# Editing a nanobody against a BON domain-containing protein

The target is a BON domain-containing protein, or possibly one domain of it. The site combines a helix bearing both hydrophobic and charged side chains with a nearby strand and loop.

Target sequence: MSNFDFQLAYTIKPHTARDDADAAQARVHLRENLGLDTVEHIETTLLGTVELKGSTLAERKLEAEKLIHEYIHNALKQLRVLSTVKFYGSLMVNGLGPAIRFDILPK

Starting nanobody: QLQLVESGGGLVQAGGSLRLSCTASGSAYYMGWFRQGPGKEREFVASIPVKIDGTYYVDSVKGRFTISRDNAKNTLYLQMNSLKSEDTAVYYCAASSYPDGDDYDHWGKGTRVTVSS

Backbone model:
Amino acid sequence: MSNFDFQLAYTIKPHTARDDADAAQARVHLRENLGLDTVEHIETTLLGTVELKGSTLAERKLEAEKLIHEYIHNALKQLRVLSTVKFYGSLMVNGLGPAIRFDILPK
Amino acid sequence: QLQLVESGGGLVQAGGSLRLSCTASGSAYYMGWFRQGPGKEREFVASIPVKIDGTYYVDSVKGRFTISRDNAKNTLYLQMNSLKSEDTAVYYCAASSYPDGDDYDHWGKGTRVTVSS
């Protein structure tokens, strides 16, 4: 198993025009409450490390996507904004390019 | 089967500090602490994803409690500072064997923390 540095760039949009407050709350929550590093002056980027056990590049990419997707999904769920915000992410994991794109959208 | 054993509970005066430990016999995707105060429902306190360097806290303990993990010892810690009487509870270590982190399926027996004034 190895630790890989990652960068997650993202955008959060309200689901409807009336969900601006929830989108703003989600942006603050992701920056301040997940224990990941932030980038000064860049409000929509998180930095961290992830432990991956896959033996191939393809396995490690899928594993990283699943772990990070679930962590963000859980954060939005706990804030109770899954139905009111759209999350769009671009995940770069060191050595595993190109970037992995994923979404978390209202059902 | 993943087993979780807590230790470190006790009696402490308000404003004091206490460190809880939880040793796990296997691996999980998330580990965390929950607590149950007298006459109250069990509530979430803090969690750590085992494979990501993130942490997550309930608002009432932010700045006072610190969750951490020693991967080599497979041990989860909760450092509790500036304790208040409202922190009196049985503290449970919990783990999720699922990556969604939503279903904590393994639980310790708990360790009692009493904060006196």

The structures here are predicted, and every binding outcome is computed from their interfaces rather than measured. Numbering is sequential along each chain, not an antibody scheme.

Initially, binder Y29, Y30, P49 and I52 gather around target L67 and Y71. Binder K51 and D53 hydrogen-bond to the target strand's backbone, and binder D102 forms a salt bridge with target K77. Each design edits the parent sequence, the best binder so far, which stays unchanged unless stated.

## D to R at position 53, P to S at position 99

This design scores far below the parent sequence. Binder D53 had bonded to the backbone of target T49, and binder P99 had touched target K66. No reliable complex is now predicted, and the pair alone cannot show which edit is responsible.

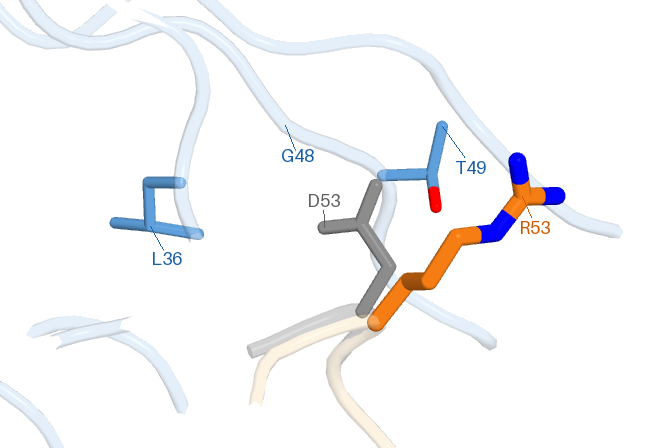
D to R at position 53 near target G48 and T49, with the old side chain gray, the new orange and target residues blue. Dashes in these pictures mark polar contacts in a single prediction; the text counts only contacts that most of the models share.

## Y to V at position 29, D to Y at position 53

The predicted effect is strongly negative. The edits remove a ring from beside target L67 and introduce one beside target G48 and T49. Either could disturb the fit, but the binder's placement is too uncertain to tell.

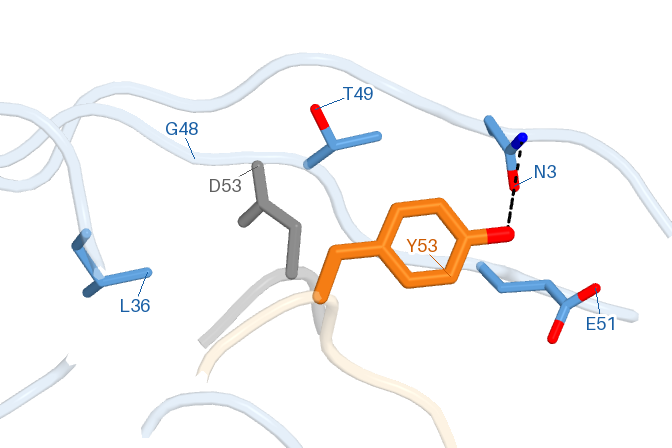
D to Y at position 53 near target G48, T49 and E51.

## D to R at position 53

Alone, this edit is predicted to be severely damaging, even with binder P99 intact. No dependable pose emerges. Aspartate fits closely against target G48 and T49, so the long, positive arginine probably mismatches that spot in size or charge.

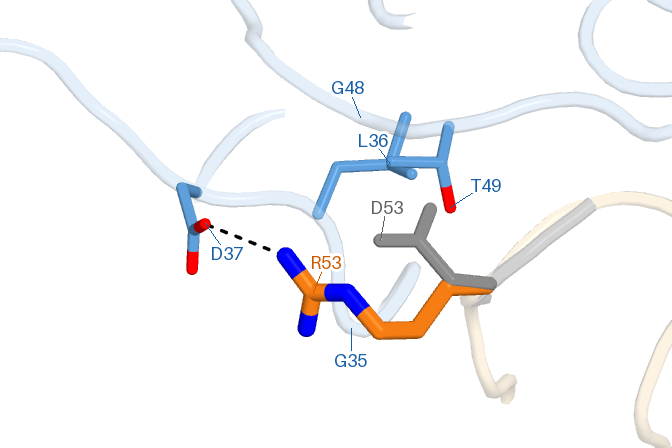
D to R at position 53 near target L36, D37 and T49.

## Y to F at position 29

The edit is predicted to be tolerated, scoring about level with the parent sequence, and is not kept. Both rings touch target L67, suggesting that the hydroxyl adds little. Binder T55 loses its backbone bond to target G35 without evident cost.

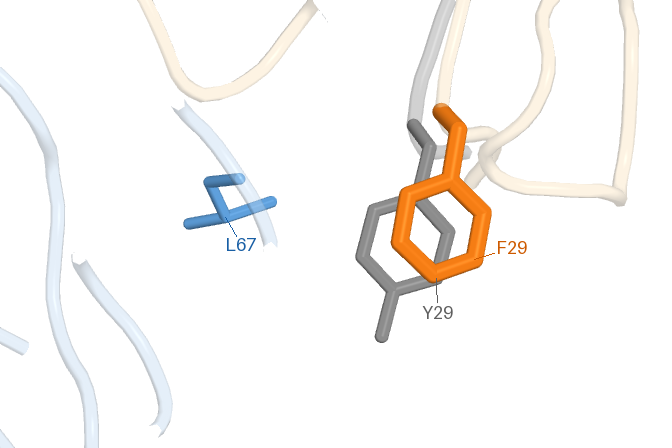
Y to F at position 29 beside target L67.

## K to Y at position 51, Y to Q at position 56

This design is predicted to bind better and becomes the parent sequence. Binder Y51 retains lysine's backbone bond to target E51 and contact with L67, while also resting against target M1, E51 and K53. Binder Q56 trades target H29, N33 and Q78 for L34, Y71 and a hydrogen bond to N74. The broad ring, the polar amide or both may explain the gain.

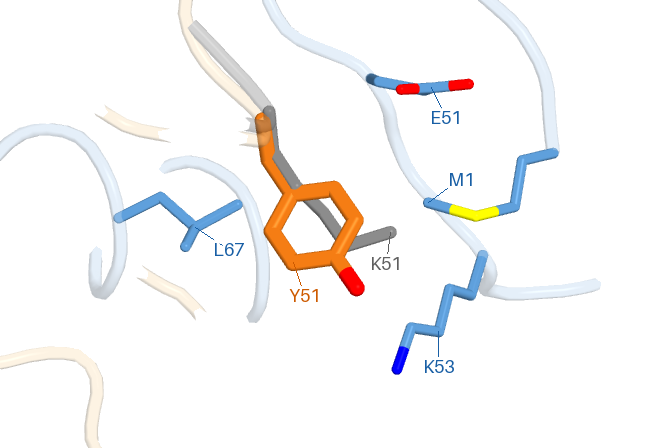
K to Y at position 51 among target M1, E51, K53 and L67.

## D to Y at position 102

The result is a far poorer predicted binder. Tyrosine reaches target H69 and H73 and bonds through its backbone to target K77, but the salt bridge disappears. Binder Q56 also loses its bond to target N74. The bulky ring may shift the interface unfavorably despite its new contacts.

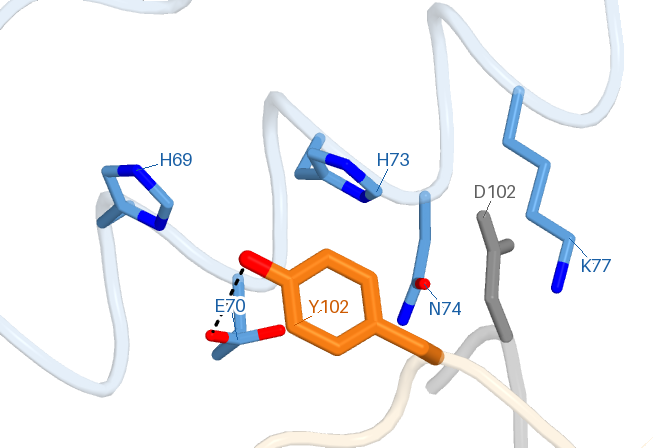
D to Y at position 102 near target H69, H73 and K77, with the old binder overlaid on the new pose.

## P to T at position 49

This edit has a strongly negative predicted effect. Proline had rested against target Y71, whereas the threonine design has no trustworthy placement. Proline's nonpolar ring restricts the backbone, so it may both shape the binder loop and supply a contact surface.

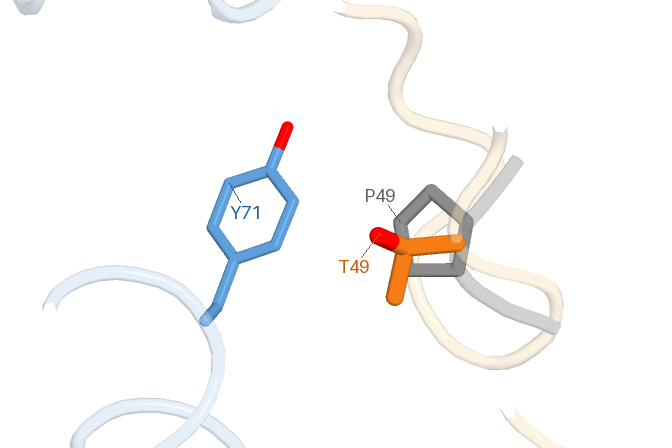
P to T at position 49 beside target Y71.

## T to L at position 55, Q to V at position 56

The pair is predicted to bind worse. Binder L55 keeps its backbone bonds to target L34 and Y71, but not G35. Binder V56 still touches target Y71, yet loses L34 and lacks the amide that bonded to N74. This stretch may prefer polar side chains, though the two effects are not separated.

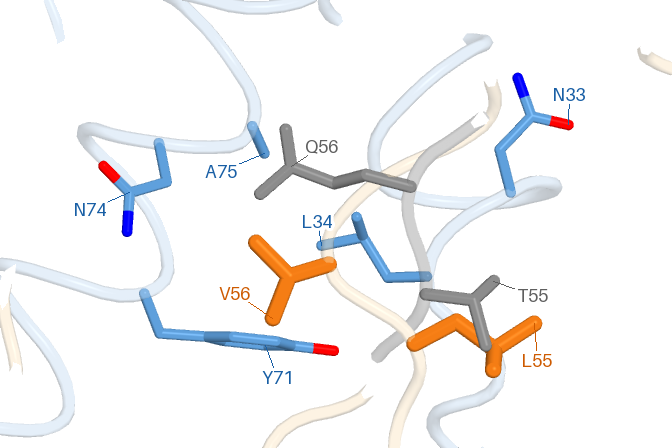
T to L at position 55 and Q to V at position 56 near target L34, Y71 and N74, with the old binder overlaid on the new pose.

## Y to W at position 30, G to N at position 101

This design scores below the parent sequence. Binder W30 keeps target Y71 and adds N74, while position 101 only grazes the target before and after. Binder D53 loses its close fit against target T49. The larger ring or the loss of glycine's flexibility could be responsible.

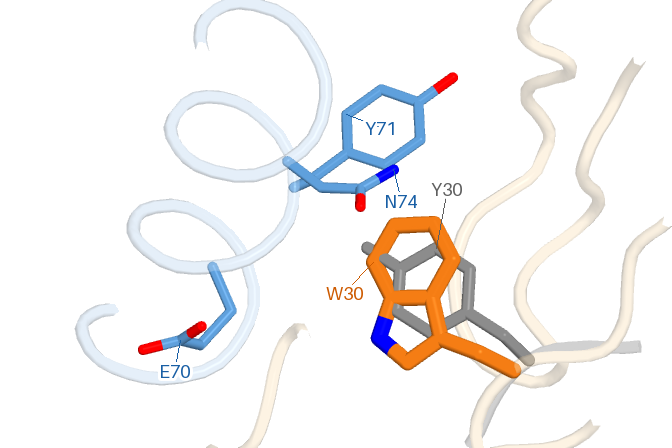
Y to W at position 30 near target E70, Y71 and N74.

## Y to F at position 30

The edit is predicted to be advantageous and joins the parent sequence. Phenylalanine keeps target Y71 and adds E70. Elsewhere, binder F34 meets target Q78, binder T55 bonds through its side chain to the target L34 backbone, and binder Q56 bonds to target H29 while leaving Y71. Removing the hydroxyl may let the whole interface settle more comfortably.

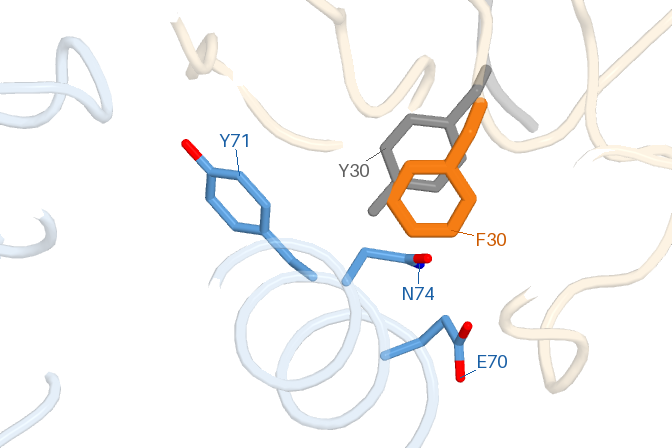
Y to F at position 30 near target E70, Y71 and N74.

## D to Y at position 100, G to Y at position 101

Together these make a much poorer predicted binder. In the parent sequence, binder D100 forms a salt bridge with target K66, and tyrosine keeps only the contact. Binder Y101 merely brushes target E70. Lost charge pairing is a plausible cause, as is added bulk in the loop.

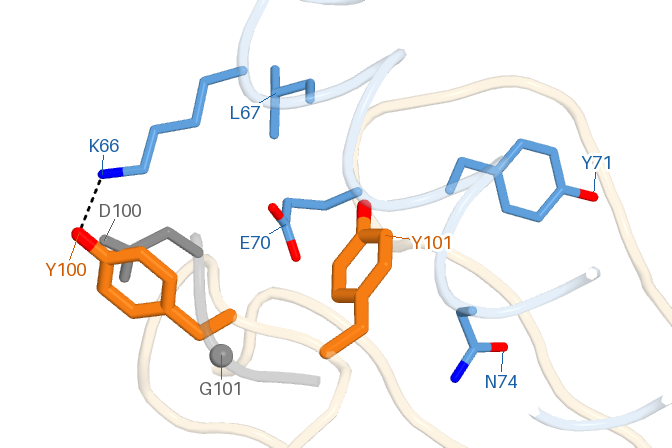
D to Y at position 100 and G to Y at position 101 near target K66 and E70, with the old binder overlaid on the new pose.

## D to Y at position 103

This design is predicted to bind far worse. Binder D103 had formed a salt bridge with target K77, whereas tyrosine finds no lasting partner. Binder F34 also leaves target Q78. The negative charge probably matters here, although size changes too.

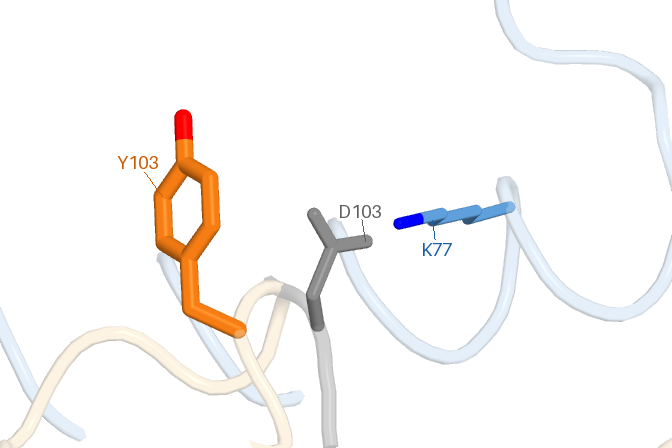
D to Y at position 103 near target K77.

## D to N at position 102

The predicted effect is about neutral, and the parent sequence keeps aspartate. Asparagine preserves a hydrogen bond to target H73 and the backbone bond to target K77, but gives up the salt bridge. Charge therefore seems dispensable here, which points to bulk as the earlier problem with tyrosine at 102.

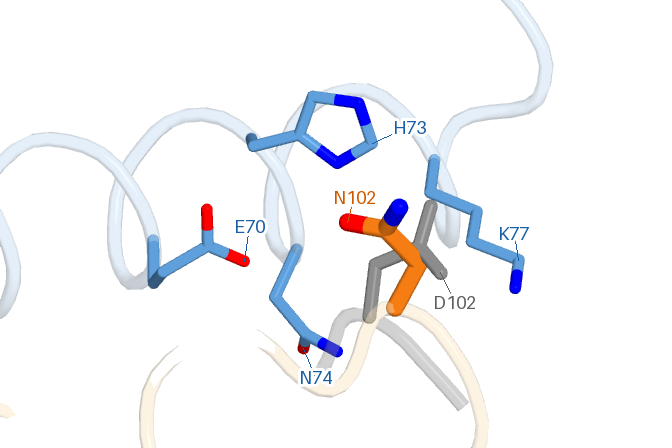
D to N at position 102 near target H73 and K77.

## Y to G at position 29, P to A at position 49

The pair scores far below the parent sequence. Binder G29 loses target L67, although binder A49 still touches target Y71. Binder I52 also leaves target L67, and binder D53 loses its backbone bond to target T49. Two smaller, more flexible residues may loosen this region, in unknown shares.

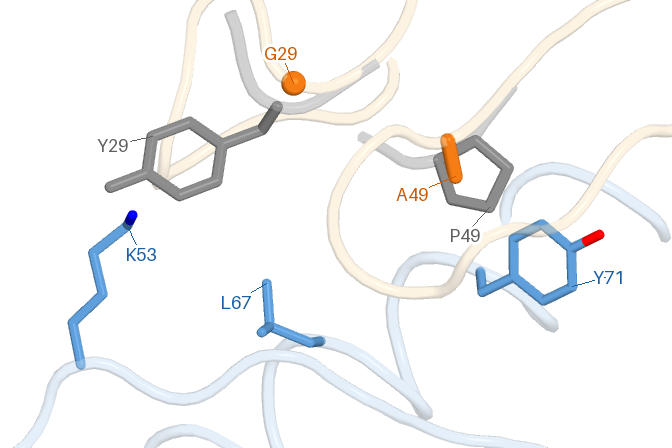
Y to G at position 29 and P to A at position 49 near target L67 and Y71.

## G to R at position 54, D to S at position 103

These edits are predicted to be highly damaging. Binder G54 had skimmed target L34, L36 and Y71, and binder D103 had paired with target K77. With no reliable pose to inspect, crowding by arginine and the lost charge both remain possible causes.

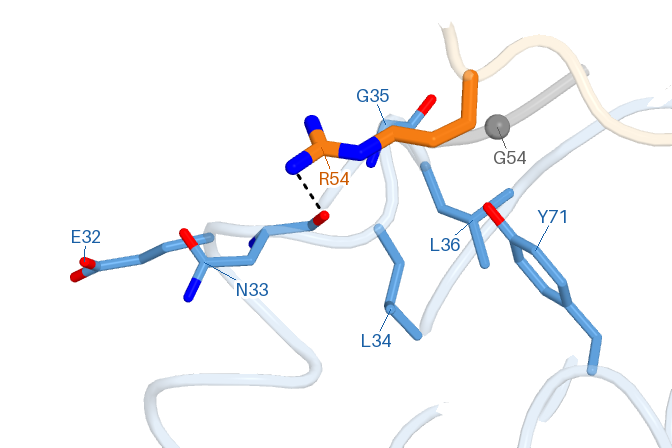
G to R at position 54 near target L34, L36 and Y71.

## Y to D at position 51

The predicted effect is sharply negative. Aspartate keeps the backbone bond to target E51 and contact with L67, but loses target M1 and puts a negative charge beside E51. Binder Y29 also leaves target L67. Repulsion and the missing ring probably both contribute.

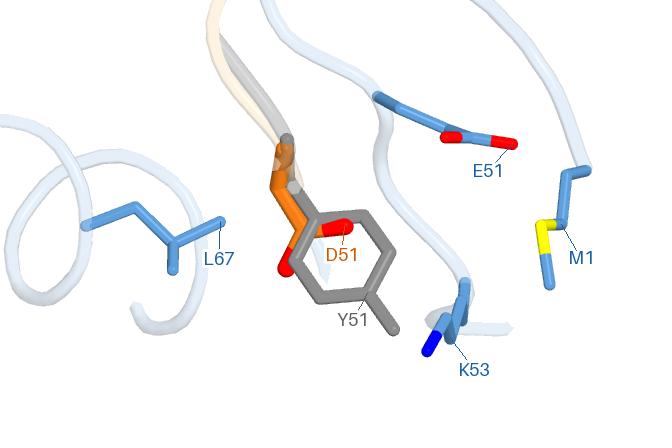
Y to D at position 51 near target M1, E51 and L67.

## G to V at position 54

This design is a far poorer predicted binder, with no settled position on the target. Glycine makes only faint contact with target L34, L36 and Y71, so its value probably lies in leaving room or allowing a backbone shape that valine resists.

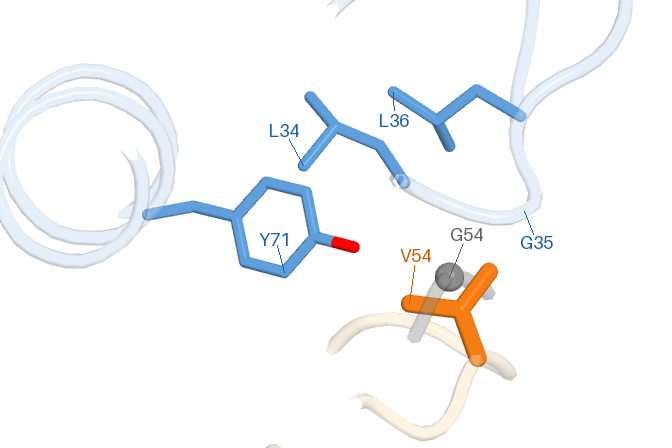
G to V at position 54 near target L34, L36 and Y71.

## T to I at position 55

Isoleucine scores far below threonine. Its backbone bonds to target L34 and G35, but the hydroxyl's bond to the L34 backbone is gone, as is this position's backbone bond to target Y71. Binder F30, Y51 and I52 each lose some contact, suggesting that a small polar residue helps seat the loop.

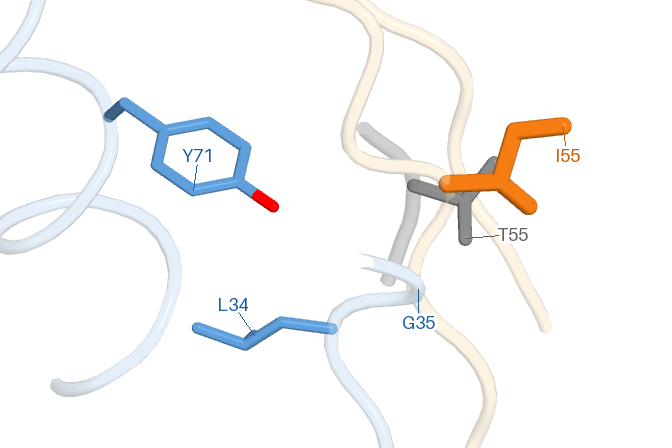
T to I at position 55 near target L34, G35 and Y71.

## The resulting design and what the target wants

The best design carries Y to F at position 30, K to Y at position 51 and Y to Q at position 56. It is predicted to bind far better than the start, with moderate confidence in its modelled interface.

Final nanobody: QLQLVESGGGLVQAGGSLRLSCTASGSAYFMGWFRQGPGKEREFVASIPVYIDGTQYVDSVKGRFTISRDNAKNTLYLQMNSLKSEDTAVYYCAASSYPDGDDYDHWGKGTRVTVSS

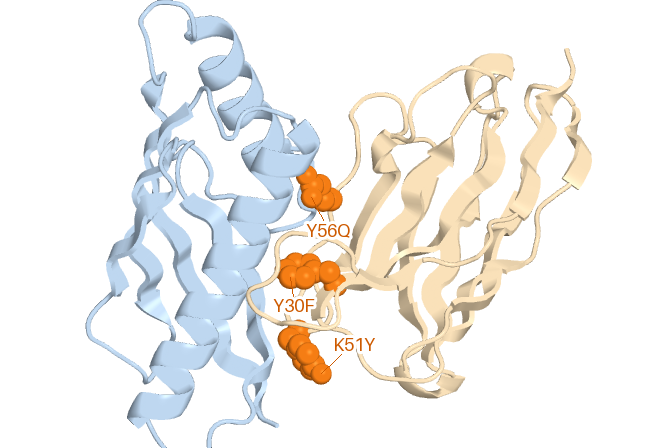
The final complex, with the target pale blue, the binder pale orange and side chains that differ from the start as orange spheres.

The predictions favor a largely hydrophobic cluster over target L67 and Y71, built from an aromatic ring at binder position 29, phenylalanine at 30, proline at 49 and I52, which is never varied. Along the target's strand and loop, they favor backbone pairing supported by binder D53, G54 and T55. Binder Y51 and Q56 are favored as a pair.

Near target K66 and K77, the predictions favor aspartates at binder positions 100 and 103, with more direct evidence for 103. Position 102 accepts a compact polar residue, either aspartate or asparagine.

In the binder, they argue against an acid at 51, large residues at 53, replacing glycine at 54, aliphatic substitutions in the 55–56 stretch and tyrosines across 100–103.